Client: Which surface of the target, Ribonuclease VapC, does this 73-residue minibinder cover?

The target sequence is: MNVQVLDTSALVEFLVGSDALAERVRTRTAGSRLAAPHAVDLECASVLRGLVRGNKLPESEAVRALDLLGRMQLHRYDHAPLLPRIWELRHNMWPYDASYVALAEMLNAELVTADRKLAAAPGLRCTVTDLRDGE

The starting binder is: QKLSKQERQAEIAMKLVKKAKKLAKKLLAKGASKGEKKKAVKDFKKELSKKDLTKVQKDVLADYYQALLNANQ

In silico complex, binder last:
Amino acid sequence: MNVQVLDTSALVEFLVGSDALAERVRTRTAGSRLAAPHAVDLECASVLRGLVRGNKLPESEAVRALDLLGRMQLHRYDHAPLLPRIWELRHNMWPYDASYVALAEMLNAELVTADRKLAAAPGLRCTVTDLRDGE
Amino acid sequence: QKLSKQERQAEIAMKLVKKAKKLAKKLLAKGASKGEKKKAVKDFKKELSKKDLTKVQKDVLADYYQALLNANQ
Repeated sequence: MNVQVLDTSALVEFLVGSDALAERVRTRTAGSRLAAPHAVDLECASVLRGLVRGNKLPESEAVRALDLLGRMQLHRYDHAPLLPRIWELRHNMWPYDASYVALAEMLNAELVTADRKLAAAPGLRCTVTDLRDGE
Repeated sequence: QKLSKQERQAEIAMKLVKKAKKLAKKLLAKGASKGEKKKAVKDFKKELSKKDLTKVQKDVLADYYQALLNANQ
């Protein structure tokens, strides 16, 4: 049973994507235990809000996605005890990104992302899967 | 087998996170001293050294537990 950490980019694709990238994230995560910091909930809501305001996603789909996010089997972790590692990473990435990295490092879990900049960030001590690799 | 080892290490870490939270909650609830917290971190690190975990996991888990104990500082 694989454990994977999903960042916000991967999770949004999982929840609302309808293209090849969405299929890749759903295939990659099938049969795995999914983990994230609690902050992923607010970050997903923020991304979905932006997609709706930009007319890139119907409001009904954003509501459905948030309902799914609340019901899915996602192991959520407090980010506050990860702050020492998050702070160590501050020169390489934003703290939000560092929370996913620190969690993946702690669990020795694969970090799954659709963000090429995060996948290429220096200082990572976890395995990273860039869902956009080969695009 | 590399895949099986990684899955085992993840499972050990998930269990240790749950344990760390319970231990910290108990120590904080009884008003543990700085000395008692320091001994608790030392004991937790000793437990980590006996587990089949990566060095990275041990480093982050140790800091995780220390941070949990610092919540009342």

Consultant: It covers a largely helical patch, with target residues P81, L82, M106 and L107 alongside strand residues V3 and Y77 and loop residue N108. The target's R33, R85, E88, E105 and R125 add charge. The binder presents its helices 1 and 3. Every structure and binding effect discussed here is computed rather than measured.

Client: What does D63K do in helix 3?

Consultant: Computed binding goes up. The aspartate rests on the target's P84, near the similarly negative E88. Lysine forms a salt bridge with E88, which probably outweighs its own proximity to the target's positive R125. This mutant becomes the current lead.

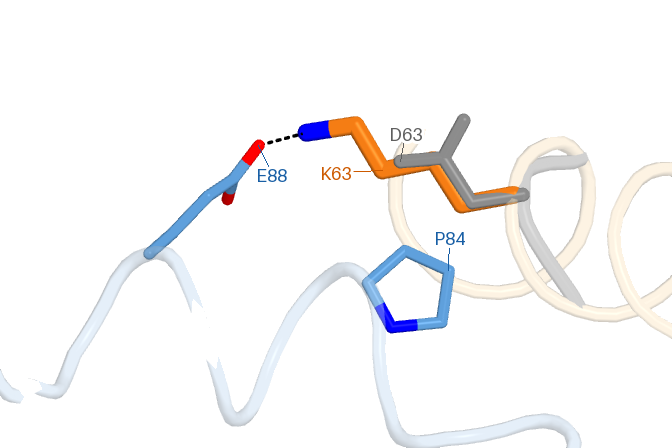
D63K beside target P84 and E88, with the old side chain gray, the new one orange and target residues blue. In every panel, a dashed line is a polar contact in that particular model; some don't hold up in repeat predictions, and the text doesn't count them.

Client: And E7Q, in helix 1?

Consultant: Predicted affinity is about the same, so the mutation is left out. Both side chains lie against the target's M1 and N2 and hydrogen-bond to N2, suggesting that the charge matters little.

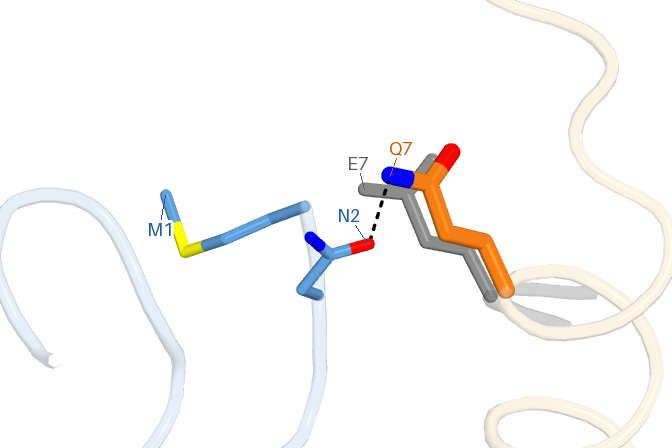
E7Q with target M1 and N2.

Client: How does V56T fare in helix 3?

Consultant: It is predicted to be tolerated, without a gain. Threonine has valine's branched shape and sits against the same target residues, E105 and R125. The current lead stands.

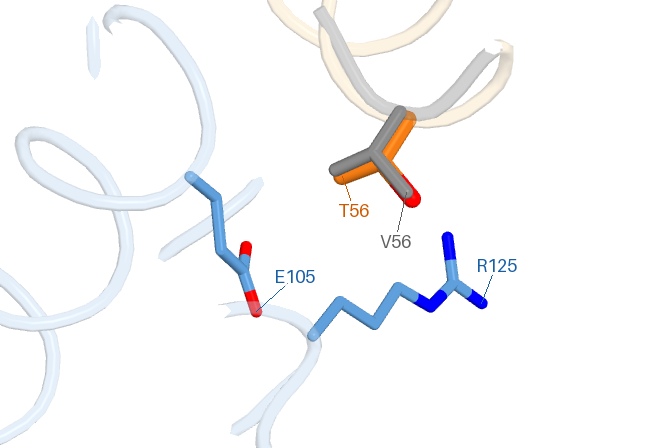
V56T with target E105 and R125.

Client: What about A13L in helix 1?

Consultant: The predicted effect is strongly negative. Alanine fits against the target's L107, whereas the leucine mutant cannot be placed reliably on the target. There may be too little room for a larger side chain, and alanine stays.

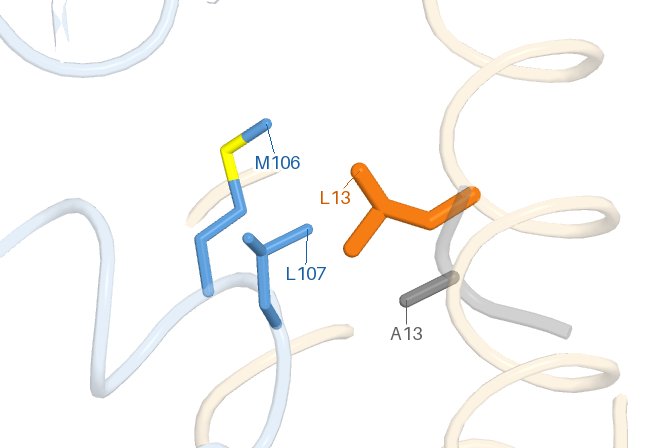
A13L near target M106 and L107.

Client: What happens with A10T, on the same helix?

Consultant: This mutant is predicted to bind better. Threonine keeps alanine's contact with the target's V3 and adds hydrogen bonds to the target backbone at L107 and N108. These plausibly outweigh the packing lost by the binder's E7 and M14. The current lead is now D63K+A10T.

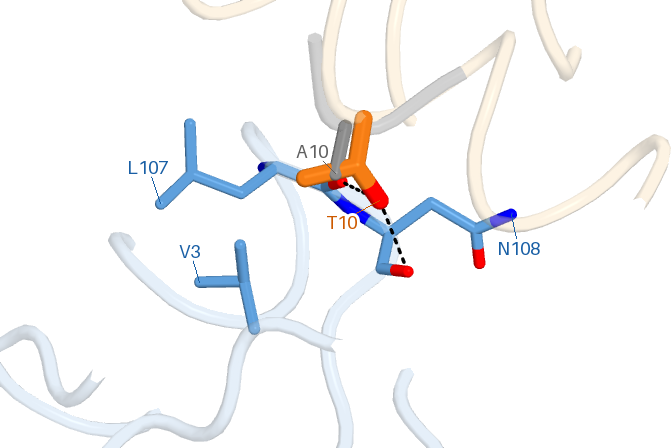
A10T with target V3, L107 and N108.

Client: How does V60D in helix 3 compare with that?

Consultant: Predicted affinity is lower, so valine stays. Valine lies against the target's R85 and M106; aspartate keeps the M106 contact but brings negative charge near the target's E105. Repulsion may contribute, as may the lost salt bridge between binder D59 and target R125.

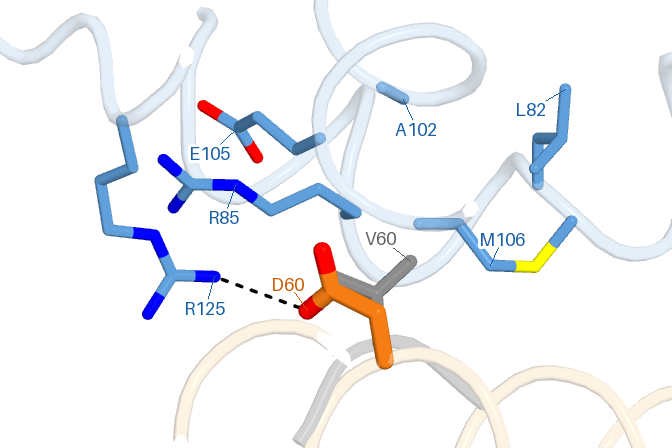
V60D among target R85, E105, M106 and R125.

Client: And the opposite charge, V60R?

Consultant: Computed binding goes down sharply. Arginine retains valine's packing partners but puts positive charge near the target's R85 and R125, and the binder's Q57 loses its hydrogen bond to the target's M106 backbone. With both charges nearby, this spot seems to suit the neutral valine.

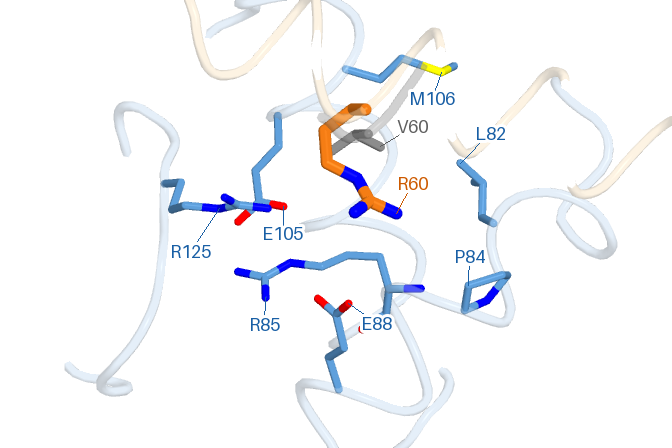
V60R among target R85, M106 and R125.

Client: What is the effect of E11Q in helix 1?

Consultant: The predicted effect is roughly neutral, and the current lead is unchanged. Glutamine gives up the salt bridge to the target's R33 and only grazes its M1 and V3, so that bridge apparently contributes little.

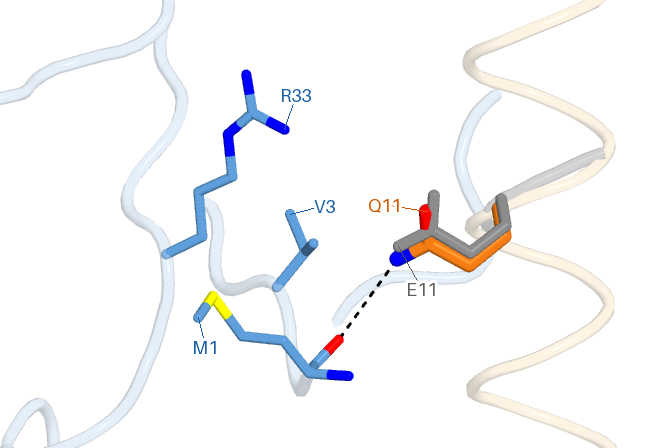
E11Q with target M1, V3 and R33.

Client: What about V17M, further along that helix?

Consultant: It is predicted to bind worse and is set aside. Methionine meets the target's Y77 and M106 just as valine does, but binder K21 loses its salt bridge to target D78, and binder Q57 its packing against target L107. The longer side chain may disturb the surrounding fit.

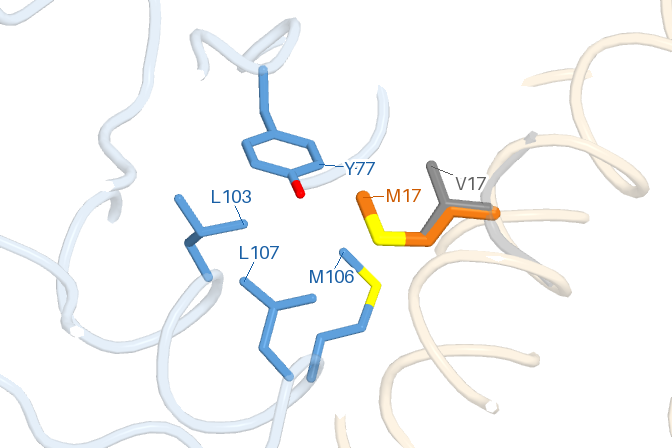
V17M with target Y77, M106 and L107.

Client: How does M14Y in helix 1 turn out?

Consultant: It is predicted to be very damaging. Methionine only brushes the target's V3, R33, Y77 and L107. Tyrosine hydrogen-bonds to R33 and leans on the target's H75, but the bridge from binder K21 to target D78 disappears. Perhaps the rigid ring is hard to accommodate, though the contacts do not fully explain so large a drop.

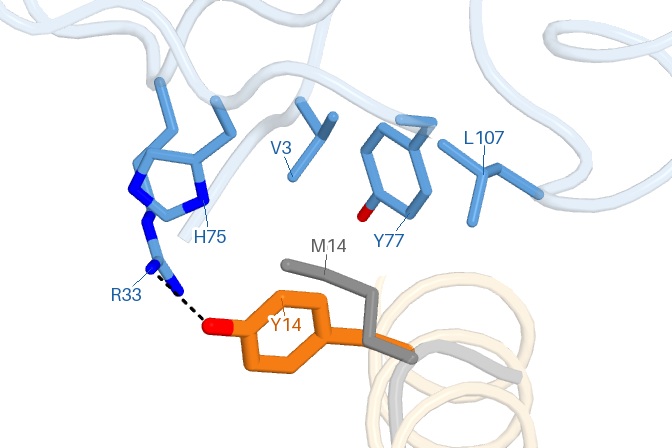
M14Y with target R33, H75 and Y77.

Client: What does Q57E do in helix 3?

Consultant: Predicted affinity is far lower. Glutamine hydrogen-bonds to the target backbone at M106 and L107 and nestles against its L107 and N108. The mutant has no dependable modelled arrangement. A likely reason is that glutamate, though similar in shape, cannot donate hydrogen bonds to backbone carbonyls.

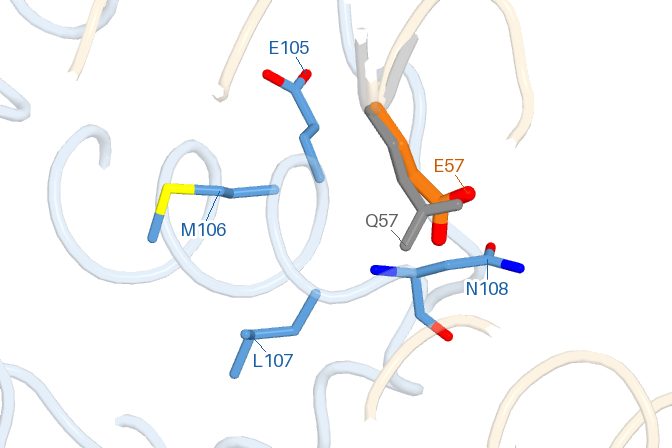
Q57E laid onto the earlier design's pose, with target M106, L107 and N108.

Client: And Q9M in helix 1?

Consultant: The predicted effect is negative. Glutamine's hydrogen bond to the target's N108 gives way to a faint touch from methionine, which suggests that the polar contact is useful. Glutamine stays.

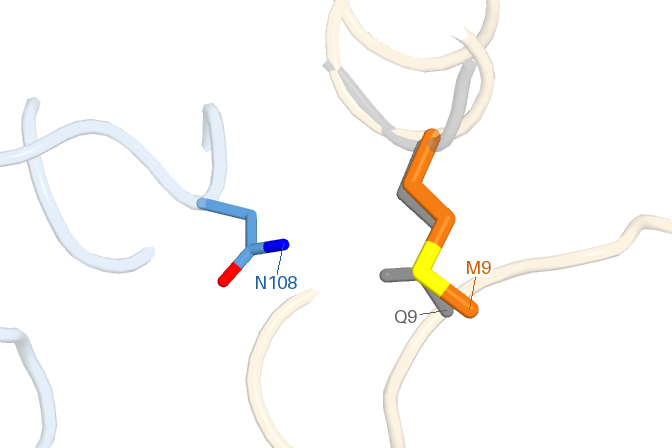
Q9M beside target N108.

Client: What happens with V60K in helix 3?

Consultant: That mutant is predicted to bind much worse. Valine's fit against target R85 and M106 is replaced by a placement too uncertain to read contacts from. The result is consistent with charge being unwelcome at this position.

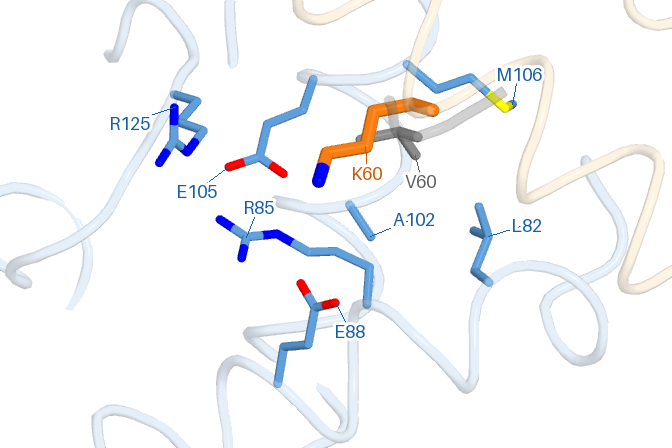
V60K among target R85, E105, M106 and R125.

Client: How about Y64L, also in helix 3?

Consultant: Computed binding falls steeply. Tyrosine spans the target's P81, L82 and M106, while leucine reaches only P81, and the binder's Q57 and V60 also lose some packing. Leucine is hydrophobic but seems too small to cover this patch.

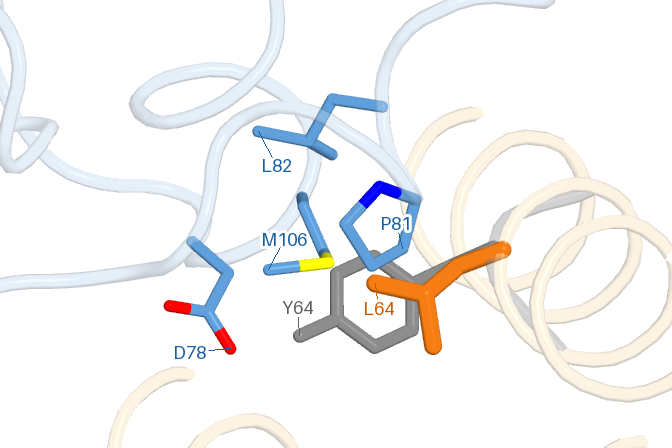
Y64L with target P81, L82 and M106.

Client: And Y64F?

Consultant: Predicted affinity is essentially unchanged. Phenylalanine preserves the contacts with target P81, L82 and M106. Taken with the leucine mutant, this implies that the ring matters and the hydroxyl is dispensable. The current lead keeps tyrosine.

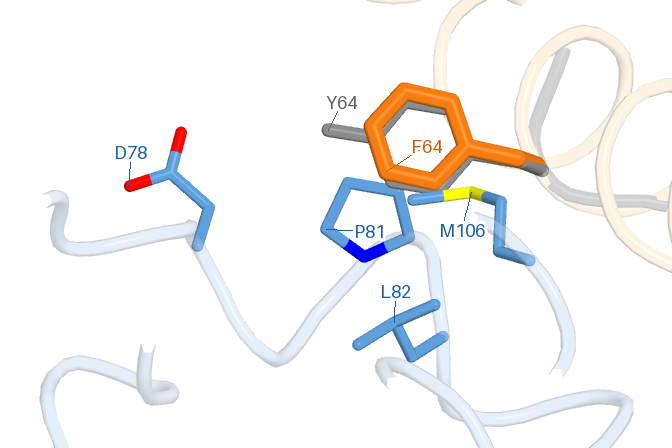
Y64F with target P81, L82 and M106.

Client: What does Q57M do on that helix?

Consultant: The mutation is predicted to be severely damaging. Methionine lies against the target's M106, L107 and N108 but lacks glutamine's hydrogen bonds to the backbone. The binder's T10 and A13 lose contacts too, while its S4 and Q6 gain some near the target's N terminus. As with glutamate, the missing hydrogen-bond donor is a plausible cause.

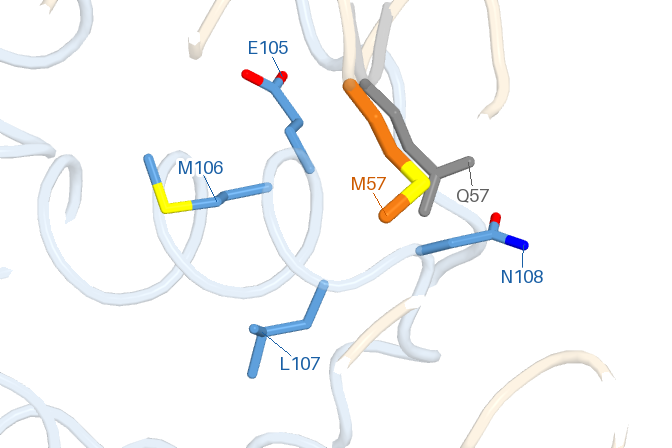
Q57M with target M106, L107 and N108.

Client: What about L61A in helix 3?

Consultant: Computed binding goes down, so leucine stays. Both residues touch the target's M106, and the contacts offer no clear explanation. Alanine may simply bury less surface or support the binder's fold less well.

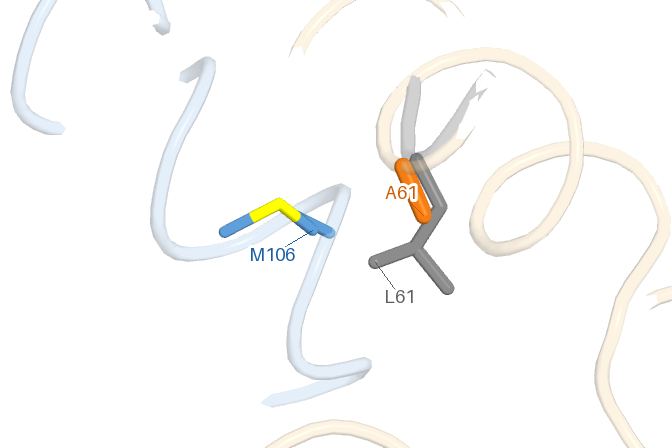
L61A beside target M106.

Client: Which design comes out best overall?

Consultant: It is D63K+A10T, which is predicted to bind far better than the starting binder and has a confidently modelled interface.

Its sequence is: QKLSKQERQTEIAMKLVKKAKKLAKKLLAKGASKGEKKKAVKDFKKELSKKDLTKVQKDVLAKYYQALLNANQ

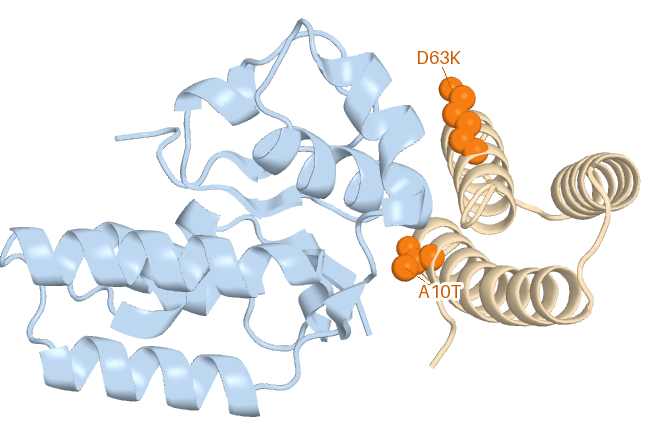
The whole final complex, with the target pale blue, the binder pale orange and the changed side chains, T10 and K63, as orange spheres.

Client: So what does this target want from a binder?

Consultant: The predictions favor a close hydrophobic fit around the target's M106 and L107. On the binder, that means an aromatic ring at 64, leucine at 61, compact valines at 17 and 60, and a small alanine at 13. They also favor hydrogen bonds to the target's M106 to N108 stretch, from binder glutamines at 57 and 9 and threonine at 10, along with lysine at 63 facing the target's E88.

Binder positions 7, 11 and 56 accept conservative changes with little predicted effect. The changes to avoid are charge of either sign at 60, extra bulk at 13, 14 or 17, smaller side chains at 61 or 64, and loss of the amide at 9 or, especially, at 57.